# Reading a minibinder's interface with chorismate mutase

A charged glutamate stands out among the alanines and glycine of one helix in chorismate mutase, the target here. That helix, a second helix and a short loop form the site for a 93-residue minibinder, which faces them with its β-strands.

Target sequence: MTADSVAAELLEIRGRIDQIDRDLLQLLAQRFDLTHHVGRLKASNALDPVDAGREAQKLEALRALCADNGLNPELVTEIFIKIMAEAVRNHNQIRQQHRQ

Starting binder: SGKVRANFYPVGGDYRTVIVDFPDGRVLDIQIYEEQGFVVIVDKKTGIVKEAKISREDAEELIEKVKQYDDEELEELLEEVNEFLNKNGKTSQ

Here is the predicted structure of the unmutated complex.
């Protein structure tokens, strides 16, 4: 491959990665919209912001899917733990606002 | 394999998660969210989940045991937690 051909291929591949990153952000935003709605329901019904069993069960389901998708389960677990922790922070904030 | 595997996930701030995989397909999950702790056992073979809210201090104590314990001690800890959850926790699937 020539240098110009490599540069063109890299530009094309980077464009595809950038689109995937936009799609990932859009899906993450949709997820937080749904968990925010859950947070409002929990606050309105005096439910605990944390559902530890559901979180543990979800992590195990995701870890099981990693092998089939060629993904590092330790990385995926770390990512989702951070995503779910942010959702819990949001639920705690909604709960505090609701109590005021 | 026939080995216990512990993973420690520092989420940041007042949040922590520790996941301990046992060879029989059970998972011990210890969670801290601010001033609250949680302990969960997931049985991957049956789908049964047992859980309880515990004090942050008790969750920290469990995490320290996981850091220090060998596989045999961890197997004993799992059974101790399972008995605790049978008496004090809730079960779901």

All structures and binding effects described here are computed, and none has been measured at the bench. Each mutant is built from, and compared with, the incumbent, meaning the best design so far. Substitutions are always in the binder.

## Mutant 1

Q: On strand 2, I19 grazes both target helices. Q31 on strand 3 rests on target A52 and hydrogen-bonds to its backbone, while F38 on strand 4 covers target V50 and A52. Do I19V, Q31F and F38M together help or harm binding?

A: They are predicted to harm it greatly, and the incumbent stays. No reliable bound arrangement emerges, so contacts cannot show which substitution is responsible.

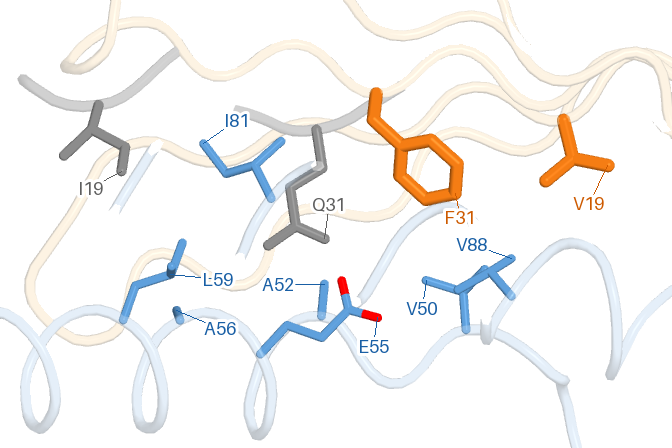
Q31F and I19V near target A52, L59 and I81, with old side chains gray, new ones orange and target residues blue. Only one of the repeated predictions is pictured each time, with dashes for its possible hydrogen bonds; a bond that most other predictions lack is treated as absent in the text.

## Mutant 2

Q: K53 on strand 5 forms a salt bridge with D48 in the target's loop. Is K53S affinity-enhancing, affinity-reducing or neutral?

A: Affinity-reducing, by prediction, so lysine stays. Serine makes no lasting target contact. Binder Q36 picks up a hydrogen bond to target D48, but this apparently cannot replace the charge pair.

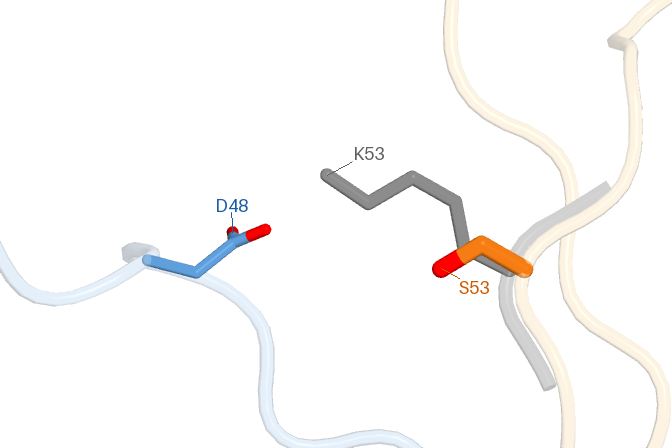
K53S beside target D48.

## Mutant 3

Q: Y9 on strand 1 lies against target T77, E78 and I81. Y33 on strand 3 contacts target V50, A85 and V88 and hydrogen-bonds to E55. V40 on strand 4 meets target A52, G53 and A56. Does combining Y9K, Y33L and V40W compromise binding?

A: Yes, predicted binding is severely compromised, and the mutant is dropped. It finds no dependable placement on the target. Removing two aromatic rings and crowding a close-fitting patch with tryptophan could both contribute.

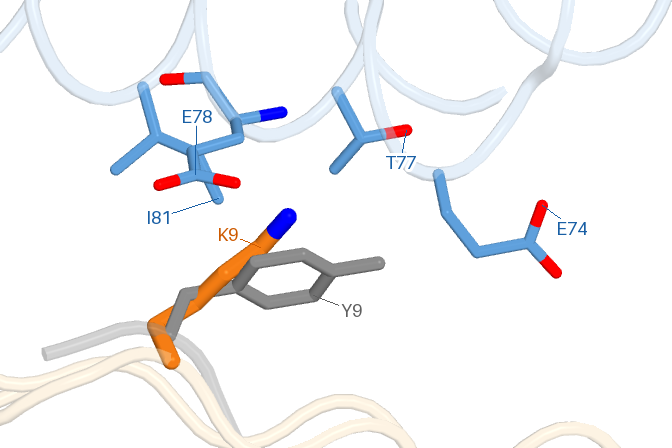
Y9K, with the mutant laid onto the earlier design's pose, near target T77, E78 and I81.

## Mutant 4

Q: On strand 3, V27 leans on target E60, while Y33 touches target V50, A85 and V88 and hydrogen-bonds to E55. True or false: V27R with Y33I changes binding very little.

A: False; modelled binding deteriorates sharply, and neither substitution is kept. The complex is too uncertain to assign contacts. Isoleucine lacks tyrosine's reach and hydroxyl, which may matter, but the arginine could also be responsible.

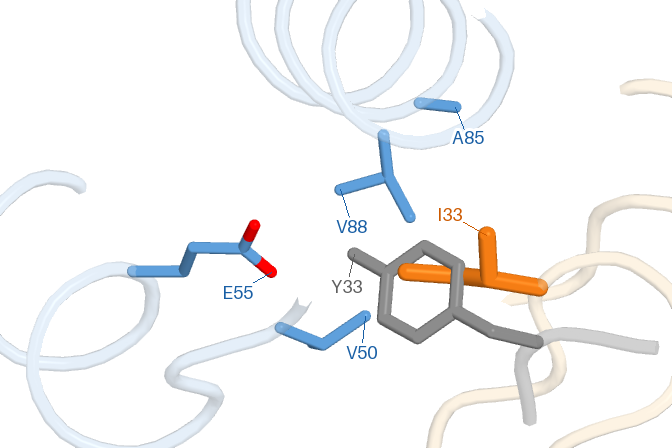
Y33I among target V50, E55, A85 and V88.

## Mutant 5

Q: D29 on strand 3 sits against target A56. Does D29Y help or harm binding?

A: It helps, according to the prediction, and this mutant becomes the incumbent. Tyrosine spreads over target A56, L59 and E60, hydrogen-bonding to E60 and the A56 backbone. The gain probably comes from covering more helix and removing a negative charge near target glutamates.

Elsewhere, binder Y33 settles against target E55 and binder E34 hydrogen-bonds to target N92. Binder Q31 loses its hold on target A52, as does binder V40 on target G53.

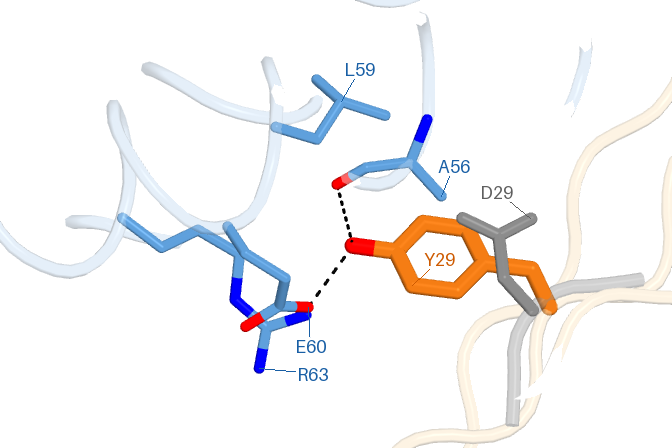
D29Y alongside target A56, L59, E60 and R63.

## Mutant 6

Q: The ring of F38 on strand 4 covers target V50 and A52. Does F38Y enhance affinity, reduce it or count as neutral?

A: It is computed to be roughly neutral and is not adopted. Tyrosine covers the same two residues, suggesting that its hydroxyl adds little here.

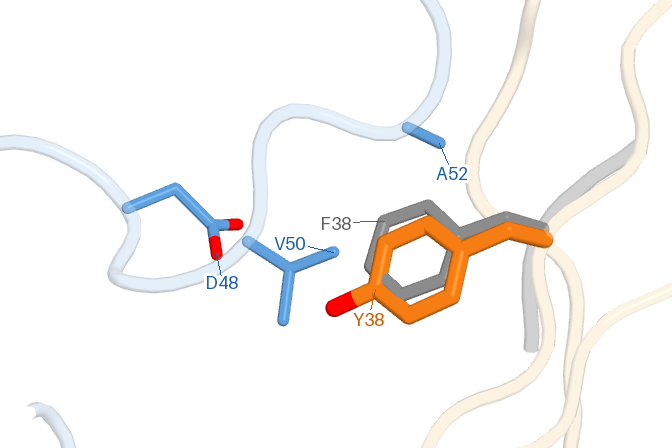
F38Y near target D48, V50 and A52.

## Mutant 7

Q: Q36 on strand 4 only brushes target D48 and V50. Does Q36M compromise binding?

A: No, predicted binding is about the same, and the incumbent stays. Methionine rests against target V50, but this extra nonpolar contact seems too peripheral to make a difference.

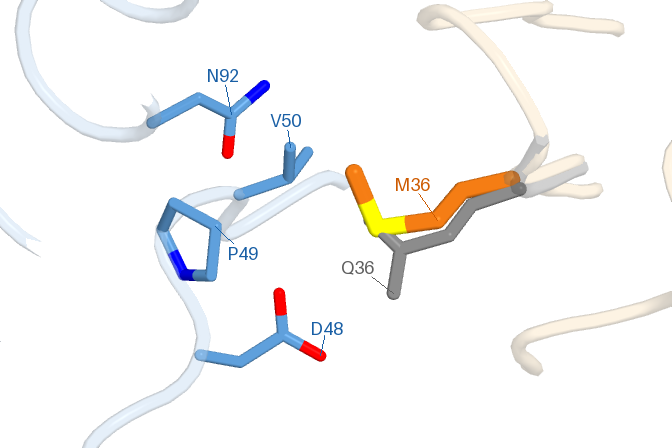
Q36M near target D48, P49, V50 and N92.

## Mutant 8

Q: Q31 on strand 3 now merely skims target A52 and E55. E35, in a binder loop, has no stable target contact, and binder F38 covers target V50 and A52. True or false: Q31M, E35D and F38Y together change binding very little.

A: False; computed binding improves, and all three are carried forward. M31 nestles against target A52 and A56, D35 makes no lasting contact, and Y38 keeps the ring's existing partners. A flexible, nonpolar methionine suits two alanine methyl groups, and F38Y alone is neutral, so Q31M is a plausible explanation, though it is not tested separately.

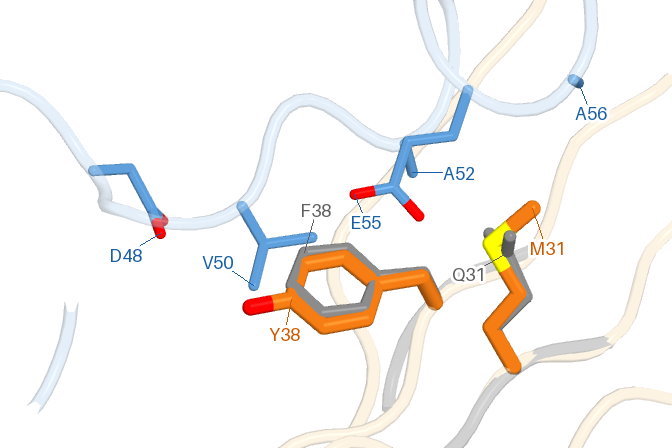
F38Y and Q31M facing target V50, A52, E55 and A56.

## Mutant 9

Q: Binder Y9 contacts target T77, E78 and I81. Binder Y29 covers target A56, L59 and E60, hydrogen-bonding to E60 and the A56 backbone. Binder Y33 meets target V50, E55 and V88, hydrogen-bonding to E55. Do Y9K, Y29M and Y33N help or harm binding?

A: They harm predicted binding badly, so the tyrosines stay. K9 has no steady partner, and binder V11 loses target K82. M29 preserves the packing without the hydrogen bonds. N33 still touches target V50 and V88 but bonds to N92 instead of E55.

New hydrogen bonds join binder Y15 to target E55 and binder Y38 to target D48. These apparently cannot offset the loss of three tyrosines, whose separate costs are unknown.

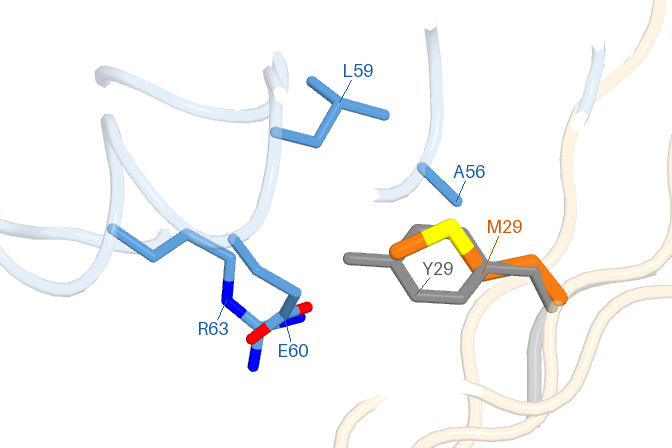
Y29M beside target A56, L59, E60 and R63.

## Mutant 10

Q: P10 on strand 1 makes no sustained target contact, while Y15 on strand 2 lies on target A85, V88 and R89. Is P10Q with Y15K affinity-enhancing, affinity-reducing or neutral?

A: Affinity-enhancing in the model, making this the new incumbent. K15 forms a salt bridge with target E55 and lies along I81 and A85, and binder M31 now touches target E55 too. Lysine probably suits this spot by offering hydrocarbon to the nonpolar residues and a positive tip to the glutamate. Q10 has no steady partner, although replacing a strand's proline could help indirectly.

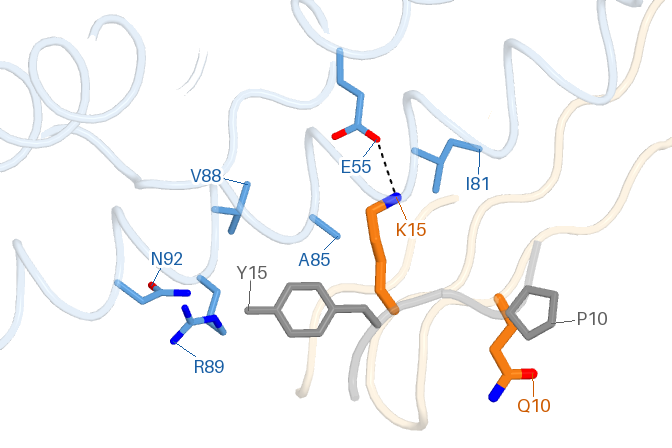
Y15K and P10Q with target E55, I81, A85, V88 and R89.

## Mutant 11

Q: R5 on strand 1 grazes target E74. Binder Y29 covers target A56, L59 and E60, now hydrogen-bonding only to E60, and binder V40 fits against target A52, G53 and A56. Do R5N, Y29K and V40T compromise binding?

A: Yes, binding is expected to suffer greatly, and the incumbent stands. N5 still grazes target E74. K29 forms a salt bridge with target E55, but both it and T40 pack only against target A56. Binder M31 loses target A56 and binder Y33 loses target E55, while binder D14 pairs with target R89. The new salt bridges seem a poor trade for close packing along the helix.

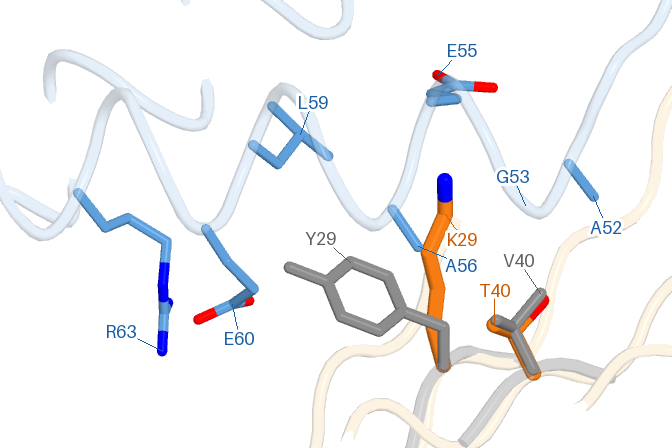
Y29K and V40T near target A52, E55, A56, L59 and E60.

## Mutant 12

Q: D21 on strand 2 forms a salt bridge with target R63, close to the like-charged E60. Binder Y29 spans target A56, L59 and E60, hydrogen-bonding to E60. True or false: D21Q with Y29I changes binding very little.

A: False; predicted binding deteriorates steeply, and both are discarded. Q21 scarcely reaches target R63, and I29 contacts only target A56. Any relief from charge repulsion is probably outweighed by losing the salt bridge and the tyrosine's broad coverage.

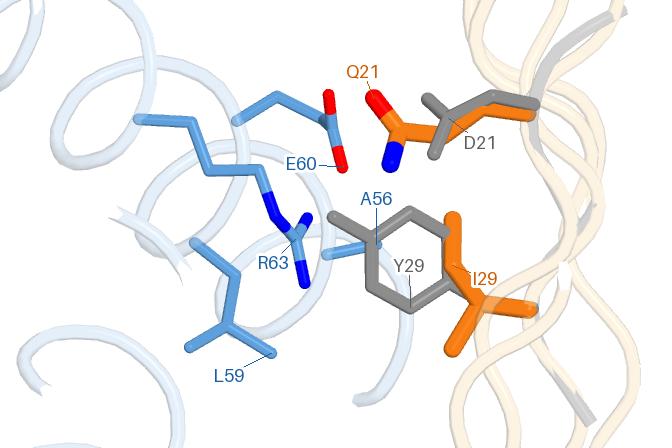
Y29I and D21Q beside target A56, L59, E60 and R63.

## Mutant 13

Q: Binder Y33 lies against target V50, E55 and V88 and hydrogen-bonds to E55. Binder Y38 covers target V50 and A52. Does Y33R with Y38F help or harm binding?

A: It greatly harms modelled binding and is not kept. F38 retains both partners. R33 keeps target V50 and forms a salt bridge with E55 but loses V88. Binder K15 loses its own bridge to target E55, and binder V42 loses target A56. The contacts suggest that arginine is a poor stand-in for the ring.

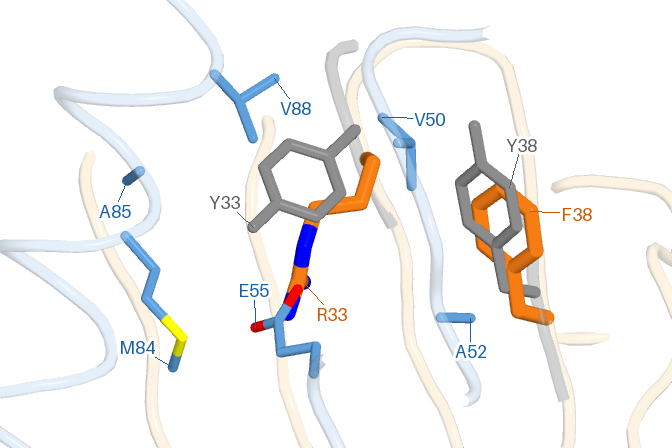
Y33R and Y38F among target V50, A52, E55 and V88.

## Mutant 14

Q: E51 on binder strand 5 hydrogen-bonds to the backbone of target G53, near the target's negative D51. Binder Y33 still meets target V50, E55 and V88, and binder Y38 meets target V50 and A52. Is the combination of Y33R, Y38F and E51Q affinity-enhancing, affinity-reducing or neutral?

A: Strongly affinity-reducing, as computed, so the incumbent remains. Q51 keeps the backbone bond without the repulsion, yet brings no rescue. F38 keeps its contacts, and R33 again pairs with target E55 while losing V88. Binder K15 does not lose its salt bridge this time, making the missing ring at position 33 the likelier shared cause.

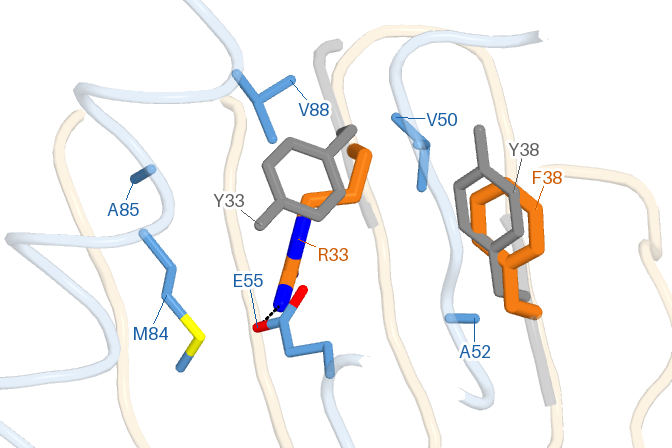
Y33R and Y38F with target V50, E55, M84, A85 and V88.

## Mutant 15

Q: Y38 on strand 4 rests on target V50 and A52. Does Y38F alone compromise binding?

A: No, predicted binding is essentially unchanged, and the incumbent keeps Y38. Phenylalanine makes the same contacts, so either ring appears to serve. This points to Y33R as the main source of the large losses in mutants 13 and 14.

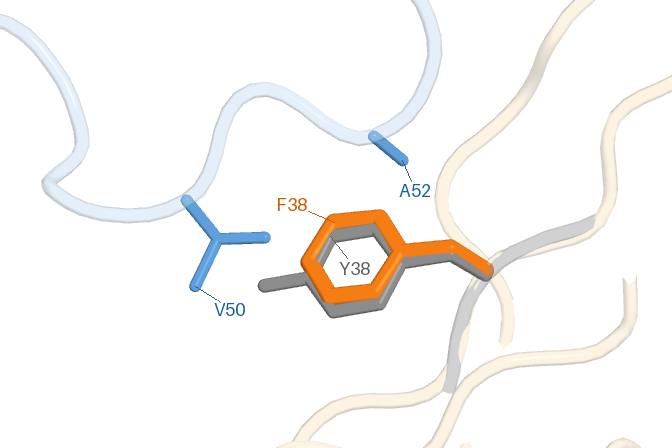
Y38F beside target V50 and A52.

## Mutant 16

Q: T17 on strand 2 touches target I81, binder D21 pairs with target R63, and binder E51 bonds to the backbone of target G53. True or false: T17I, D21N and E51T together change binding very little.

A: False; binding is predicted to deteriorate, and the incumbent is retained. I17 still touches target I81, N21 hardly reaches target R63, and T51 rests on target G53 without the hydrogen bond. Removing the two acids eases like-charge repulsion, but their lost polar interactions probably matter more.

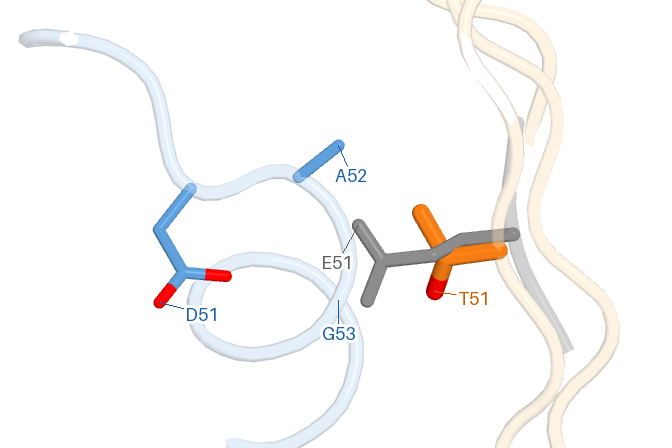
E51T near target D51, A52 and G53.

## The resulting design

The best design is mutant 10, which carries P10Q, Y15K, D29Y, Q31M, E35D and F38Y. It is predicted to bind far better than the starting binder, and its interface is modelled with confidence.

Final binder: SGKVRANFYQVGGDKRTVIVDFPDGRVLYIMIYEDQGYVVIVDKKTGIVKEAKISREDAEELIEKVKQYDDEELEELLEEVNEFLNKNGKTSQ

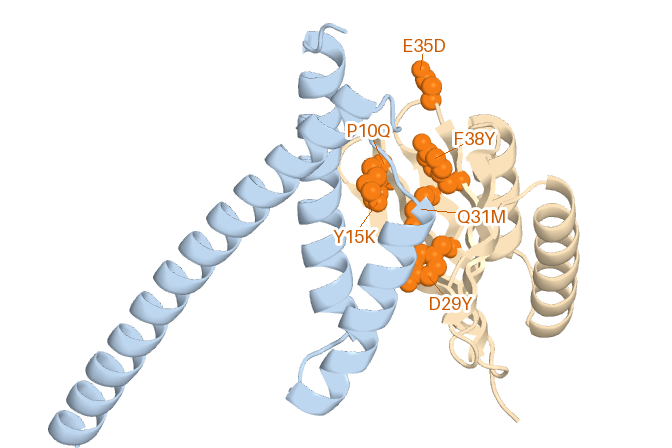
The whole final complex, with the target pale blue, the binder pale orange and side chains that differ from the start as orange spheres.

## What this target wants from a binder

The predictions favor broad packing along binder strand 3, with hydrogen bonds to the target's glutamates. The clearest evidence supports tyrosine at 29, covering target A56, L59 and E60, and tyrosine at 33, spanning target V50, E55 and V88. Methionine at 31 fits the alanines beside them, and lysine at 15 pairs with target E55, although each arrives with other substitutions.

Around this center, the predictions favor lysine at binder position 53 for target D48 and accept phenylalanine or tyrosine at 38. Combined substitutions give weaker support for keeping binder Y9 against the second helix, compact V40 against the first, D21 opposite target R63, and a backbone hydrogen-bond partner at binder position 51.

They argue against arginine at binder position 33, against trading the central rings for extra salt bridges, and against removing an acid near a like charge when that also sacrifices its salt bridge or hydrogen bond.